The target is a SinR family protein from Actinomycetes.

Target sequence: MTAYLVSYDLKAPGKNYDSLIKYLKSHTNWWHHLGSTWVIVTNLSATQLRDGIAEHADDNDKFLVVKSGGIGAWSGFSTEGSEWLRKQL

Starting antibody Fv, with each chain numbered sequentially: VH: QVHLVQSGSELKKPGASVKVSCKASGYTLTDLTIKWVRQAPGQGLEWMGWIDAEEGKLAYAQGFTGRFVFSLDTSVDTAFLEISSLKTEDTGIYYCATIDYIGPNPDRRIPAGFGVWGRGTLVTVSS VL: QSVLTQPPSASGTPGQSVNISCSGSSSDFGISPVYWYQQLPGTAPKLLIYRNDKRPSGVPDRFSGSKSDTSASLAISGLRSEDEADYYCATLISNVYAMLFGGGTKLTVL

Modelled complex:
């Protein structure tokens, strides 16, 4: 299992946004406490995760998938959101 | 354009092993997921699983978790399927496939589905 | 094991239209993209439709796809004798990157 940081920039997030959210939440272990940034824990490769995201987006949208290095720092999240990051990054 | 070139037909006896190769050209294997698909004589398409170069990640479909082994040699952009302890029911055509990425700019390619297929390798297992 | 259900056969006459259905029983079918493949005798499958309704370059516009939450359809208009082939629907369950094929439909052009 690998933790990935996922970030996107959607030009026109209309109807496709709902299917993208459903796809990201279809992973059994996910974190979403920022607008357009998630952490996803999966057995998929970064390429496979990117391609799954692309299936739910427009061709002009931008995505980034980066493997967690295991170290992070954050501020402003709930206790639950913070404890999740401590365990899963 | 990505092309997948598969090794030639194999005639084997039960209990032997076979190793099918799938060479990619036009793209590196480090950027691809390779899927394997079996087709028994007169039957439909059967997904066997996938392999990706990232950290040796792979998955086998149910029914293919034993005698079937996927591997990669990224130095020659070649994926392999090895089948051990061959049985007559292993007879069939084995395809490798990958995603067809479309777009004029390498930095803006988008996935267009599993549209790149090898021609298939016939494996015949006969006593 | 999840199943995509296709009719085992379909037929039409040259110049007519035919629809080939594909239905899924999985709860994930609604968000899973559907793909259609044509397999001519003795050849590898050829991708006709990806992401439910899109055609790769080189596929004529007389092939079209549609999808609802529980079913998908391949429509072939202006049937030609060269369309006689096996047709497979497939889904990609993208969260585990698993592919599921339908049983195939043998199309006969009479």
């Amino acid at each position: 299992m690998t933790a990935y940081l996922v970030s996107y920039d959607l030009k026109a997030p209309g109807k496709n946004y709902d299917s993208l959210i459903k796809y990201l939440k279809s992973h059994t272990n996910w974190w979403h406490h920022l607008g357009s940034t998630w952490v996803i824990v999966t057995n998929l490769s970064a390429t496979q995760l990117r391609d799954g995201i692309a299936e739910h987006a427009d061709d002009n949208d931008k995505f980034l998938v980066v493997k967690s290095g295991g170290i992070g720092a954050w501020s402003g999240f709930s206790t639950e959101g913070s404890e999740w990051l401590r365990k899963q990054l | 354009q990505v092309h997948l070139v598969q090794s030639g037909s194999e005639l084997k006896k039960p209990g032997a092993s076979v190793k099918v190769s799938c060479k990619a050209s036009g793209y590196t294997l480090t950027d691809l997921t390779i899927k394997w698909v079996r087709q028994a004589p007169g039957q439909g398409l059967e997904w066997m699983g996938w392999i990706d170069a990232e950290e040796g990640k792979l998955a086998y479909a149910q029914g293919f978790t034993g005698r079937f082994v996927f591997s990669l040699d990224t130095s020659v952009d070649t994926a392999f399927l090895e089948i051990s302890s061959l049985k007559t029911e292993d007879t069939g055509i084995y395809y490798c496939a990958t995603i067809d990425y479309i777009g004029p700019n390498p930095d803006r390619r988008i996935p267009a589905g599993f549209g790149v297929w090898g021609r298939g390798t016939l494996v015949t297992v006969s006593s | 094991q999840s199943v995509l259900t296709q009719p085992p056969s379909a037929s039409g006459t040259p110049g007519q239209s035919v629809n080939i259905s594909c239905s899924g029983s999985s709860s994930d079918f609604g968000i899973s993209p559907v793909y259609w493949y044509q397999q001519l005798p003795g050849t590898a499958p050829k991708l006709l439709i990806y992401r439910n309704d899109k055609r790769p370059s080189g596929v004529p516009d007389r092939f079209s796809g549609s999808k609802s939450d529980t079913s998908a359809s391949l429509a072939i208009s202006g049937l030609r004798s060269e369309d006689e082939a096996d047709y497979y629907c497939a889904t990609l369950i993208s969260n585990v990157y698993a592919m599921l094929f339908g049983g195939g439909t043998k199309l006969t052009v009479l």

All structures and binding changes described here are computed predictions, not measurements.

## Trial 1: heavy-chain D52L, light-chain L92M

Heavy-chain D52, in CDR-H2, hydrogen-bonds to the target's S45, while light-chain L92 makes no lasting contact. With both swapped, predicted binding is reduced. L52 rests against target Q48 and M92 reaches E55, but the S45 bond is gone, and nearby heavy-chain E54 loses its hold on Y4, S45 and A46. The new contacts probably cannot repay that polar network.

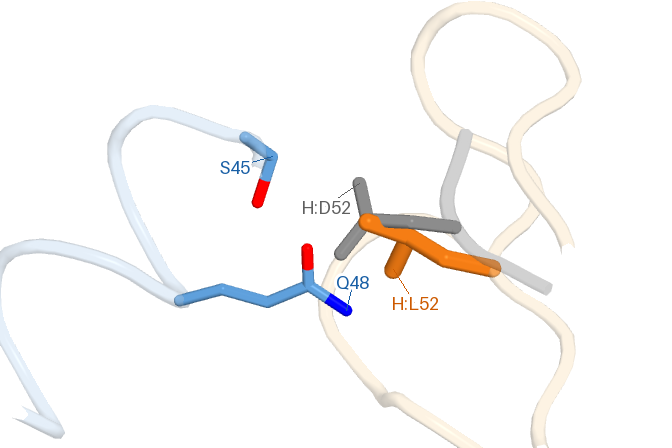
Heavy-chain D52L near target S45 and Q48, with the old side chain gray, the new one orange and target residues blue. Dashes in these pictures mark polar contacts in a single prediction; only those that persist from model to model count as bonds in the text.

## Trial 2: light-chain N95R and Y97I

In CDR-L3, N95 lies against target S26 and H27 and bonds to the S26 backbone; Y97 leans on Q48. Computed binding goes down. I97 still meets Q48, but R95 keeps only a touch on S26, and heavy-chain K57 loses its bonds to target Y4 and L44. A long arginine may fit poorly beside H27.

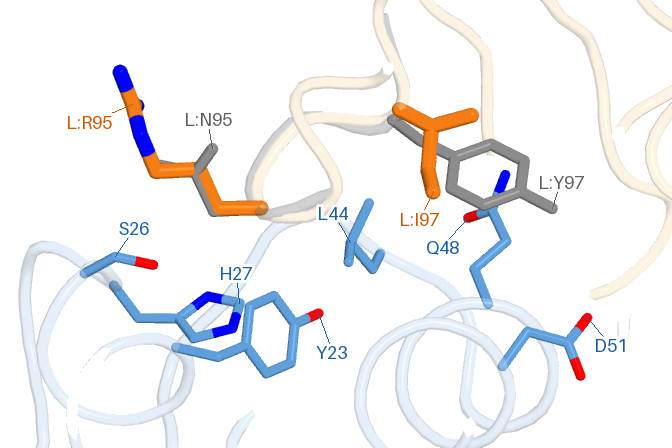
Light-chain N95R and Y97I with target Y23, S26, H27, L44, Q48 and D51.

## Trial 3: heavy-chain K57T and P111H, light-chain S94A

Heavy-chain K57 stretches along target N43, L44 and S45, hydrogen-bonding to T2, Y4 and the L44 backbone. Heavy-chain P111 sits on the target helix at D51 and A54, and light-chain S94 touches Y23, bonding through its own backbone. The modelled interaction gets much weaker. T57 only grazes S45, H111 has no stable partner, and A94 stays against Y23 without the bond. Threonine seems too short to replace lysine, though losing the proline contact could matter too.

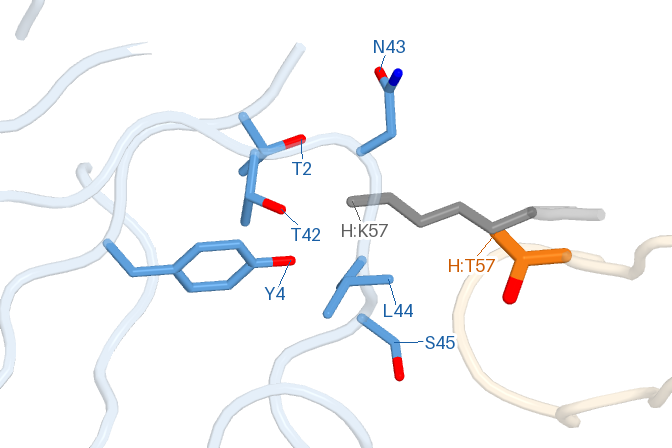
Heavy-chain K57T beside target T2, Y4 and T42 to S45.

## Trial 4: light-chain S32G, N95P and Y97H

S32 does not engage the target, N95 meets target S26 and H27, and Y97 touches Q48. Predicted binding is improved, and this becomes the working design. G32 remains out of contact, and P95 holds S26 and H27 without the hydrogen bond. H97 keeps Q48, adds L44 and bonds to Y23, which light-chain I31 now also touches. Proline may stiffen the loop while histidine supplies a well-placed polar ring, but their contributions cannot be separated.

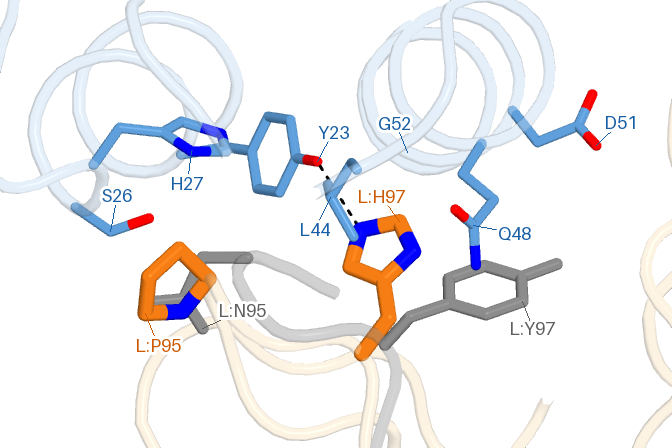
Light-chain N95P and Y97H among target Y23, S26, H27, L44, Q48, D51 and G52.

## Trial 5: heavy-chain E54L and K57Y, light-chain R51W

Heavy-chain E54 hydrogen-bonds to target Y4 and the A46 backbone, while K57 ties T2 and Y4 to the loop around L44. In the working design, light-chain R51 forms salt bridges with target E55 and D59. The combination is predicted to be severely damaging. No reliable binding pose emerges, so there are no new contacts to read. Replacing well-paired charges with largely nonpolar groups plausibly strips anchors from both chains.

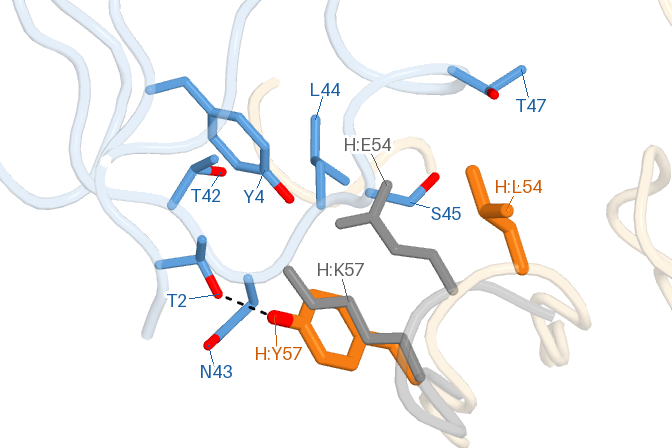
Heavy-chain K57Y and E54L near target T2, Y4, T42 to S45 and T47.

## Trial 6: heavy-chain D52R, light-chain R51L

Heavy-chain D52 bonds to target S45, and light-chain R51 pairs with the acidic E55 and D59. Computed binding falls sharply, and again the complex cannot be placed with confidence. Leucine cannot form salt bridges, and arginine puts bulk and opposite charge where a small acid sat. Either could be responsible.

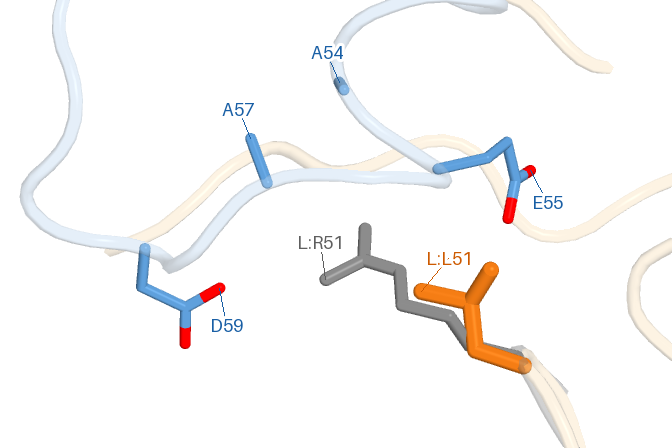
Light-chain R51L, laid onto the earlier design's pose, with target A54, E55, A57 and D59.

## Trial 7: heavy-chain E54K, light-chain P95S

Heavy-chain E54 engages target Y4, S45 and A46; light-chain P95 rests on S26 and H27. Predicted binding is greatly reduced. K54 just brushes T47, and S95 makes only faint contacts. Heavy-chain E55 takes over the bond to Y4 but gives up its salt bridge with target K67, and light-chain H97 loses its Y23 bond. The shift suggests that the site around Y4 favors a carboxylate, even one borrowed from next door.

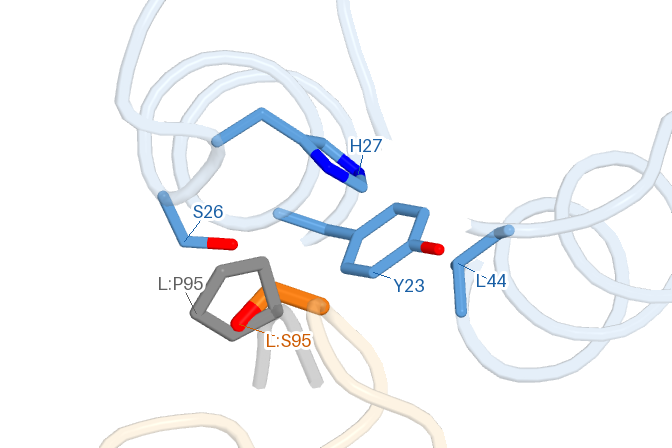
Light-chain P95S with target Y23, S26, H27 and L44.

## Trial 8: light-chain I31L, Y35S and P95V

I31 nestles among target K22, Y23 and H56, Y35 hydrogen-bonds to E55, and P95 covers S26 and H27. The modelled interaction gets weaker. L31 retains only K22, V95 only H27, and S35 falls short of the target. Light-chain H97 also lets go of L44 and its Y23 bond. Shape appears to count here, since even leucine, an isomer of isoleucine, covers less of the patch.

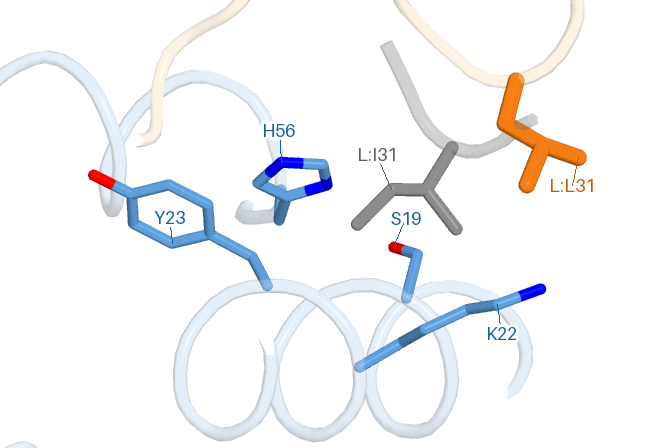
Light-chain I31L with target S19, K22, Y23 and H56.

## Trial 9: heavy-chain D52N, L58I and I110E

D52 bonds to target S45, L58 has no regular partner, and I110, in CDR-H3, lies against target D59. These swaps are predicted to be strongly damaging. N52 preserves the S45 bond and touches Q48, and I58 stays clear, yet heavy-chain E54 and K57 both lose their bonds to target Y4. E110 hardly meets D59. Repulsion between those acids is a likely contributor, alongside the disturbed CDR-H2 network.

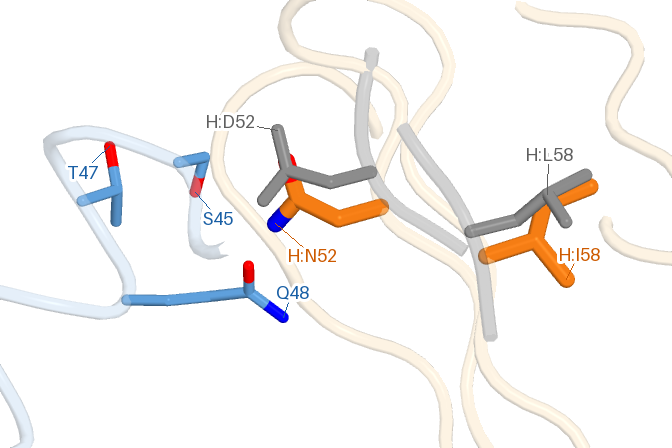
Heavy-chain D52N and L58I near target S45, T47 and Q48.

## Trial 10: heavy-chain K57Q and I110N, light-chain P33Y

Heavy-chain K57 spans target T2, Y4 and N43 to S45, heavy-chain I110 touches D59, and light-chain P33 sits against E55. Computed binding drops steeply, leaving no trustworthy pose. Glutamine can hydrogen-bond but lacks lysine's charge and some of its reach. That may matter, as may a polar residue at 110 or a bulky ring at 33.

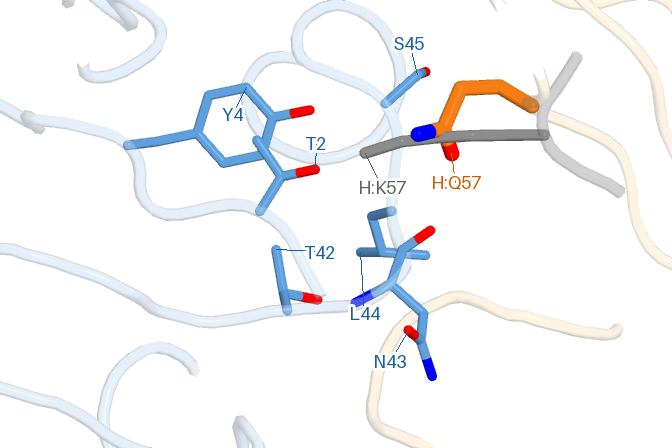
Heavy-chain K57Q beside target T2, Y4 and T42 to S45.

## Trial 11: heavy-chain P106R, light-chain S94Y

Heavy-chain P106 stays off the target, and light-chain S94 touches target Y23. The pair is predicted to be advantageous and joins the working design. Y94 lies against both Y23 and H56 and hydrogen-bonds to H56, though light-chain P95 loses S26 and H97 loses Q48. A ring bridging two target helices is the visible explanation. R106 makes no lasting contact, but an indirect effect remains possible.

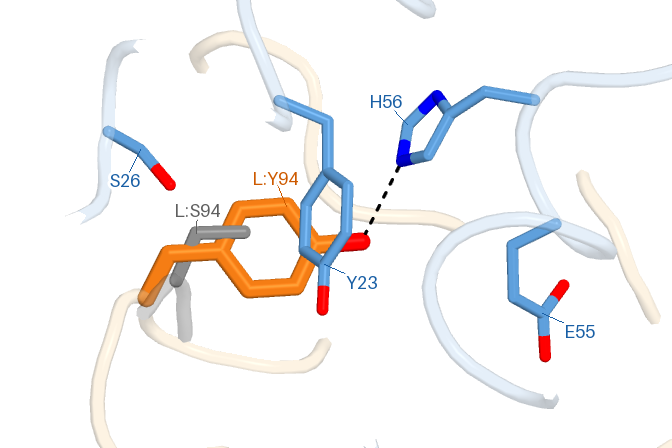
Light-chain S94Y with target Y23, S26, E55 and H56.

## Trial 12: heavy-chain W50F and D52N, light-chain Y35R

Heavy-chain W50 presses against target Q48, heavy-chain D52 bonds to S45, and light-chain Y35 bonds to E55. Predicted binding is reduced. F50 keeps Q48 and R35 forms a salt bridge with E55, but N52 scarcely reaches S45 and heavy-chain K57 loses its bond to the L44 backbone. Asparagine held S45 in trial 9, so it may simply be a less dependable partner than aspartate. The new salt bridge does not rescue the combination.

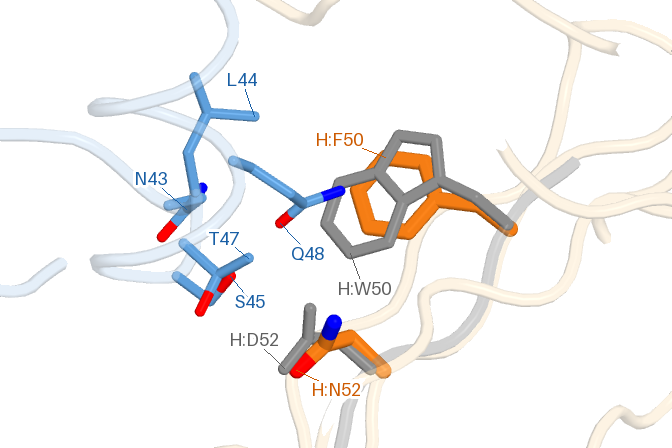
Heavy-chain W50F and D52N near target N43, L44, S45, T47 and Q48.

## Trial 13: heavy-chain E54Y, light-chain I31A and P95D

Heavy-chain E54 holds target Y4, S45 and A46. Light-chain I31 contacts K22, Y23 and H56, and P95 contacts H27. The modelled interaction becomes far weaker. All three new side chains merely skim the target. As in trial 7, heavy-chain E55 abandons target K67 to bond with Y4, reinforcing the case for an acid there. Alanine is probably also too small to fill the space I31 occupied.

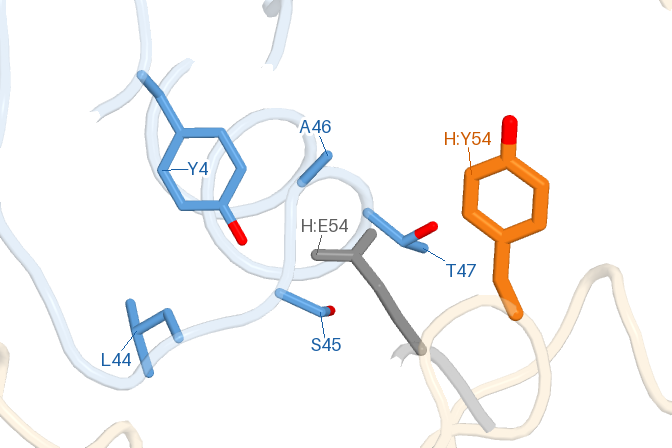
Heavy-chain E54Y with target Y4 and L44 to T47.

## Trial 14: light-chain I31E, R51N and Y94Q

I31 and Y94 share target Y23 and H56, I31 also touches K22, and R51 bridges E55 and D59. Computed binding goes down a long way. E31 gains a salt bridge to K22 but leaves Y23 and H56, and N51 trades its salt bridges for a bond to the E55 backbone. Q94 retains Y23 and the H56 bond, while heavy-chain E55 loses its pairing with target K67. The new polar contacts apparently cannot replace the nonpolar cover and the lost charge pairs.

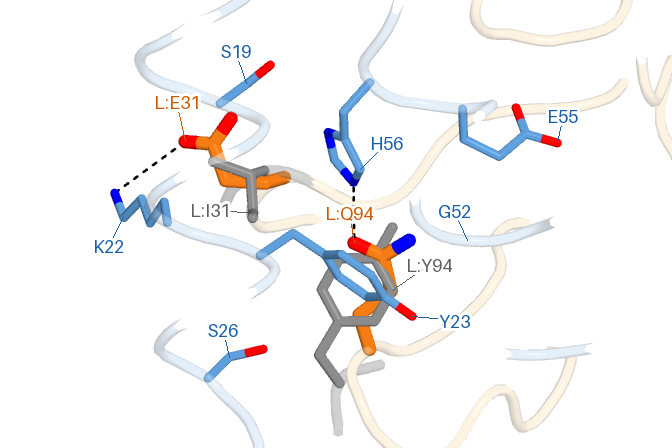
Light-chain Y94Q and I31E among target S19, K22, Y23, S26, G52, E55 and H56.

## Trial 15: heavy-chain T33S, A112R and F114Y

T33, in CDR-H1, touches target Q48; A112 and F114, in CDR-H3, have no persistent contact. Predicted binding is improved, and all three swaps are kept. S33 only grazes Q48, and neither R112 nor Y114 engages the target. Light-chain I31 picks up target S19, but heavy-chain K57 loses its bond to L44, I99 its contact with D51, and Y101 its bond to R50. The contacts do not explain this gain.

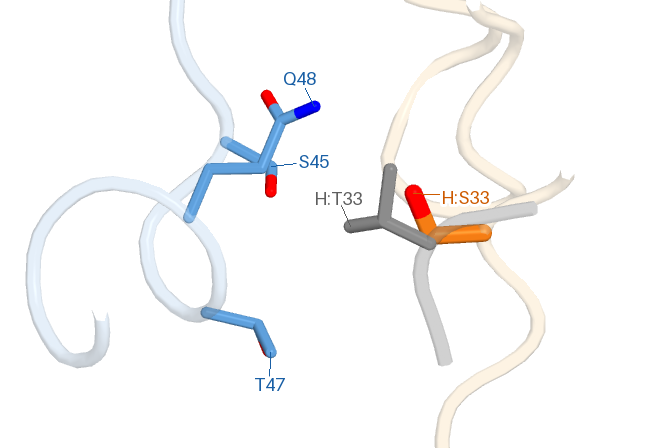
Heavy-chain T33S near target S45, T47 and Q48.

## What this target wants from a binder

The best design is the one from trial 15, with a confidently modelled interface and predicted binding far above that of the start. It carries heavy-chain T33S, P106R, A112R and F114Y, and light-chain S32G, S94Y, N95P and Y97H.

Final sequence: VH: QVHLVQSGSELKKPGASVKVSCKASGYTLTDLSIKWVRQAPGQGLEWMGWIDAEEGKLAYAQGFTGRFVFSLDTSVDTAFLEISSLKTEDTGIYYCATIDYIGPNRDRRIPRGYGVWGRGTLVTVSS VL: QSVLTQPPSASGTPGQSVNISCSGSSSDFGIGPVYWYQQLPGTAPKLLIYRNDKRPSGVPDRFSGSKSDTSASLAISGLRSEDEADYYCATLIYPVHAMLFGGGTKLTVL

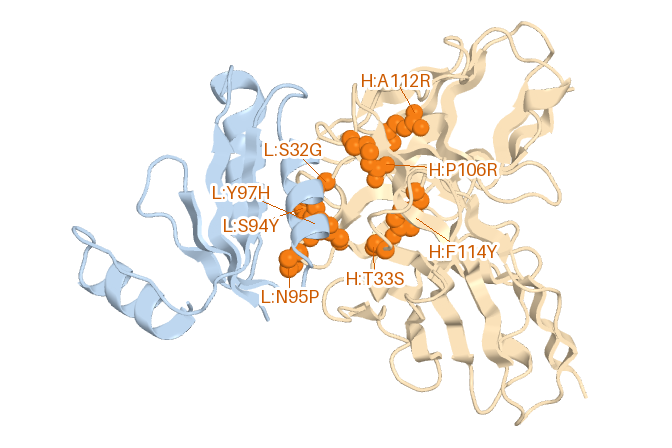
The final complex, with the target pale blue, the binder pale orange and side chains that differ from the start as orange spheres.

Most swaps were judged in groups, so preferences at single positions are inferences. On the heavy chain, the predictions favor keeping the charged CDR-H2: D52 for target S45, E54 for the A46 backbone, E55 for K67, and the long K57 running past N43 to S45 to reach T2. W50 covers target L44 and Q48. In CDR-H3, Y101 bonds to target D51, while the nonpolar P111 and I110 lie along the helix and against D59.

On the light chain, the predictions favor R51 facing target E55 and D59, with Y35 bonding to E55 and the compact P33 beside it. The target patch around Y23 and H56 suits a branched I31 and rings that can hydrogen-bond, Y94 and H97, with P95 against H27.

The models argue against neutralizing or reversing the charges at heavy-chain 52, 54 and 57 or light-chain 51, placing an acid opposite target D59, and making light-chain 31 smaller or charged. They give little reason to accept a new salt bridge at the cost of established contacts.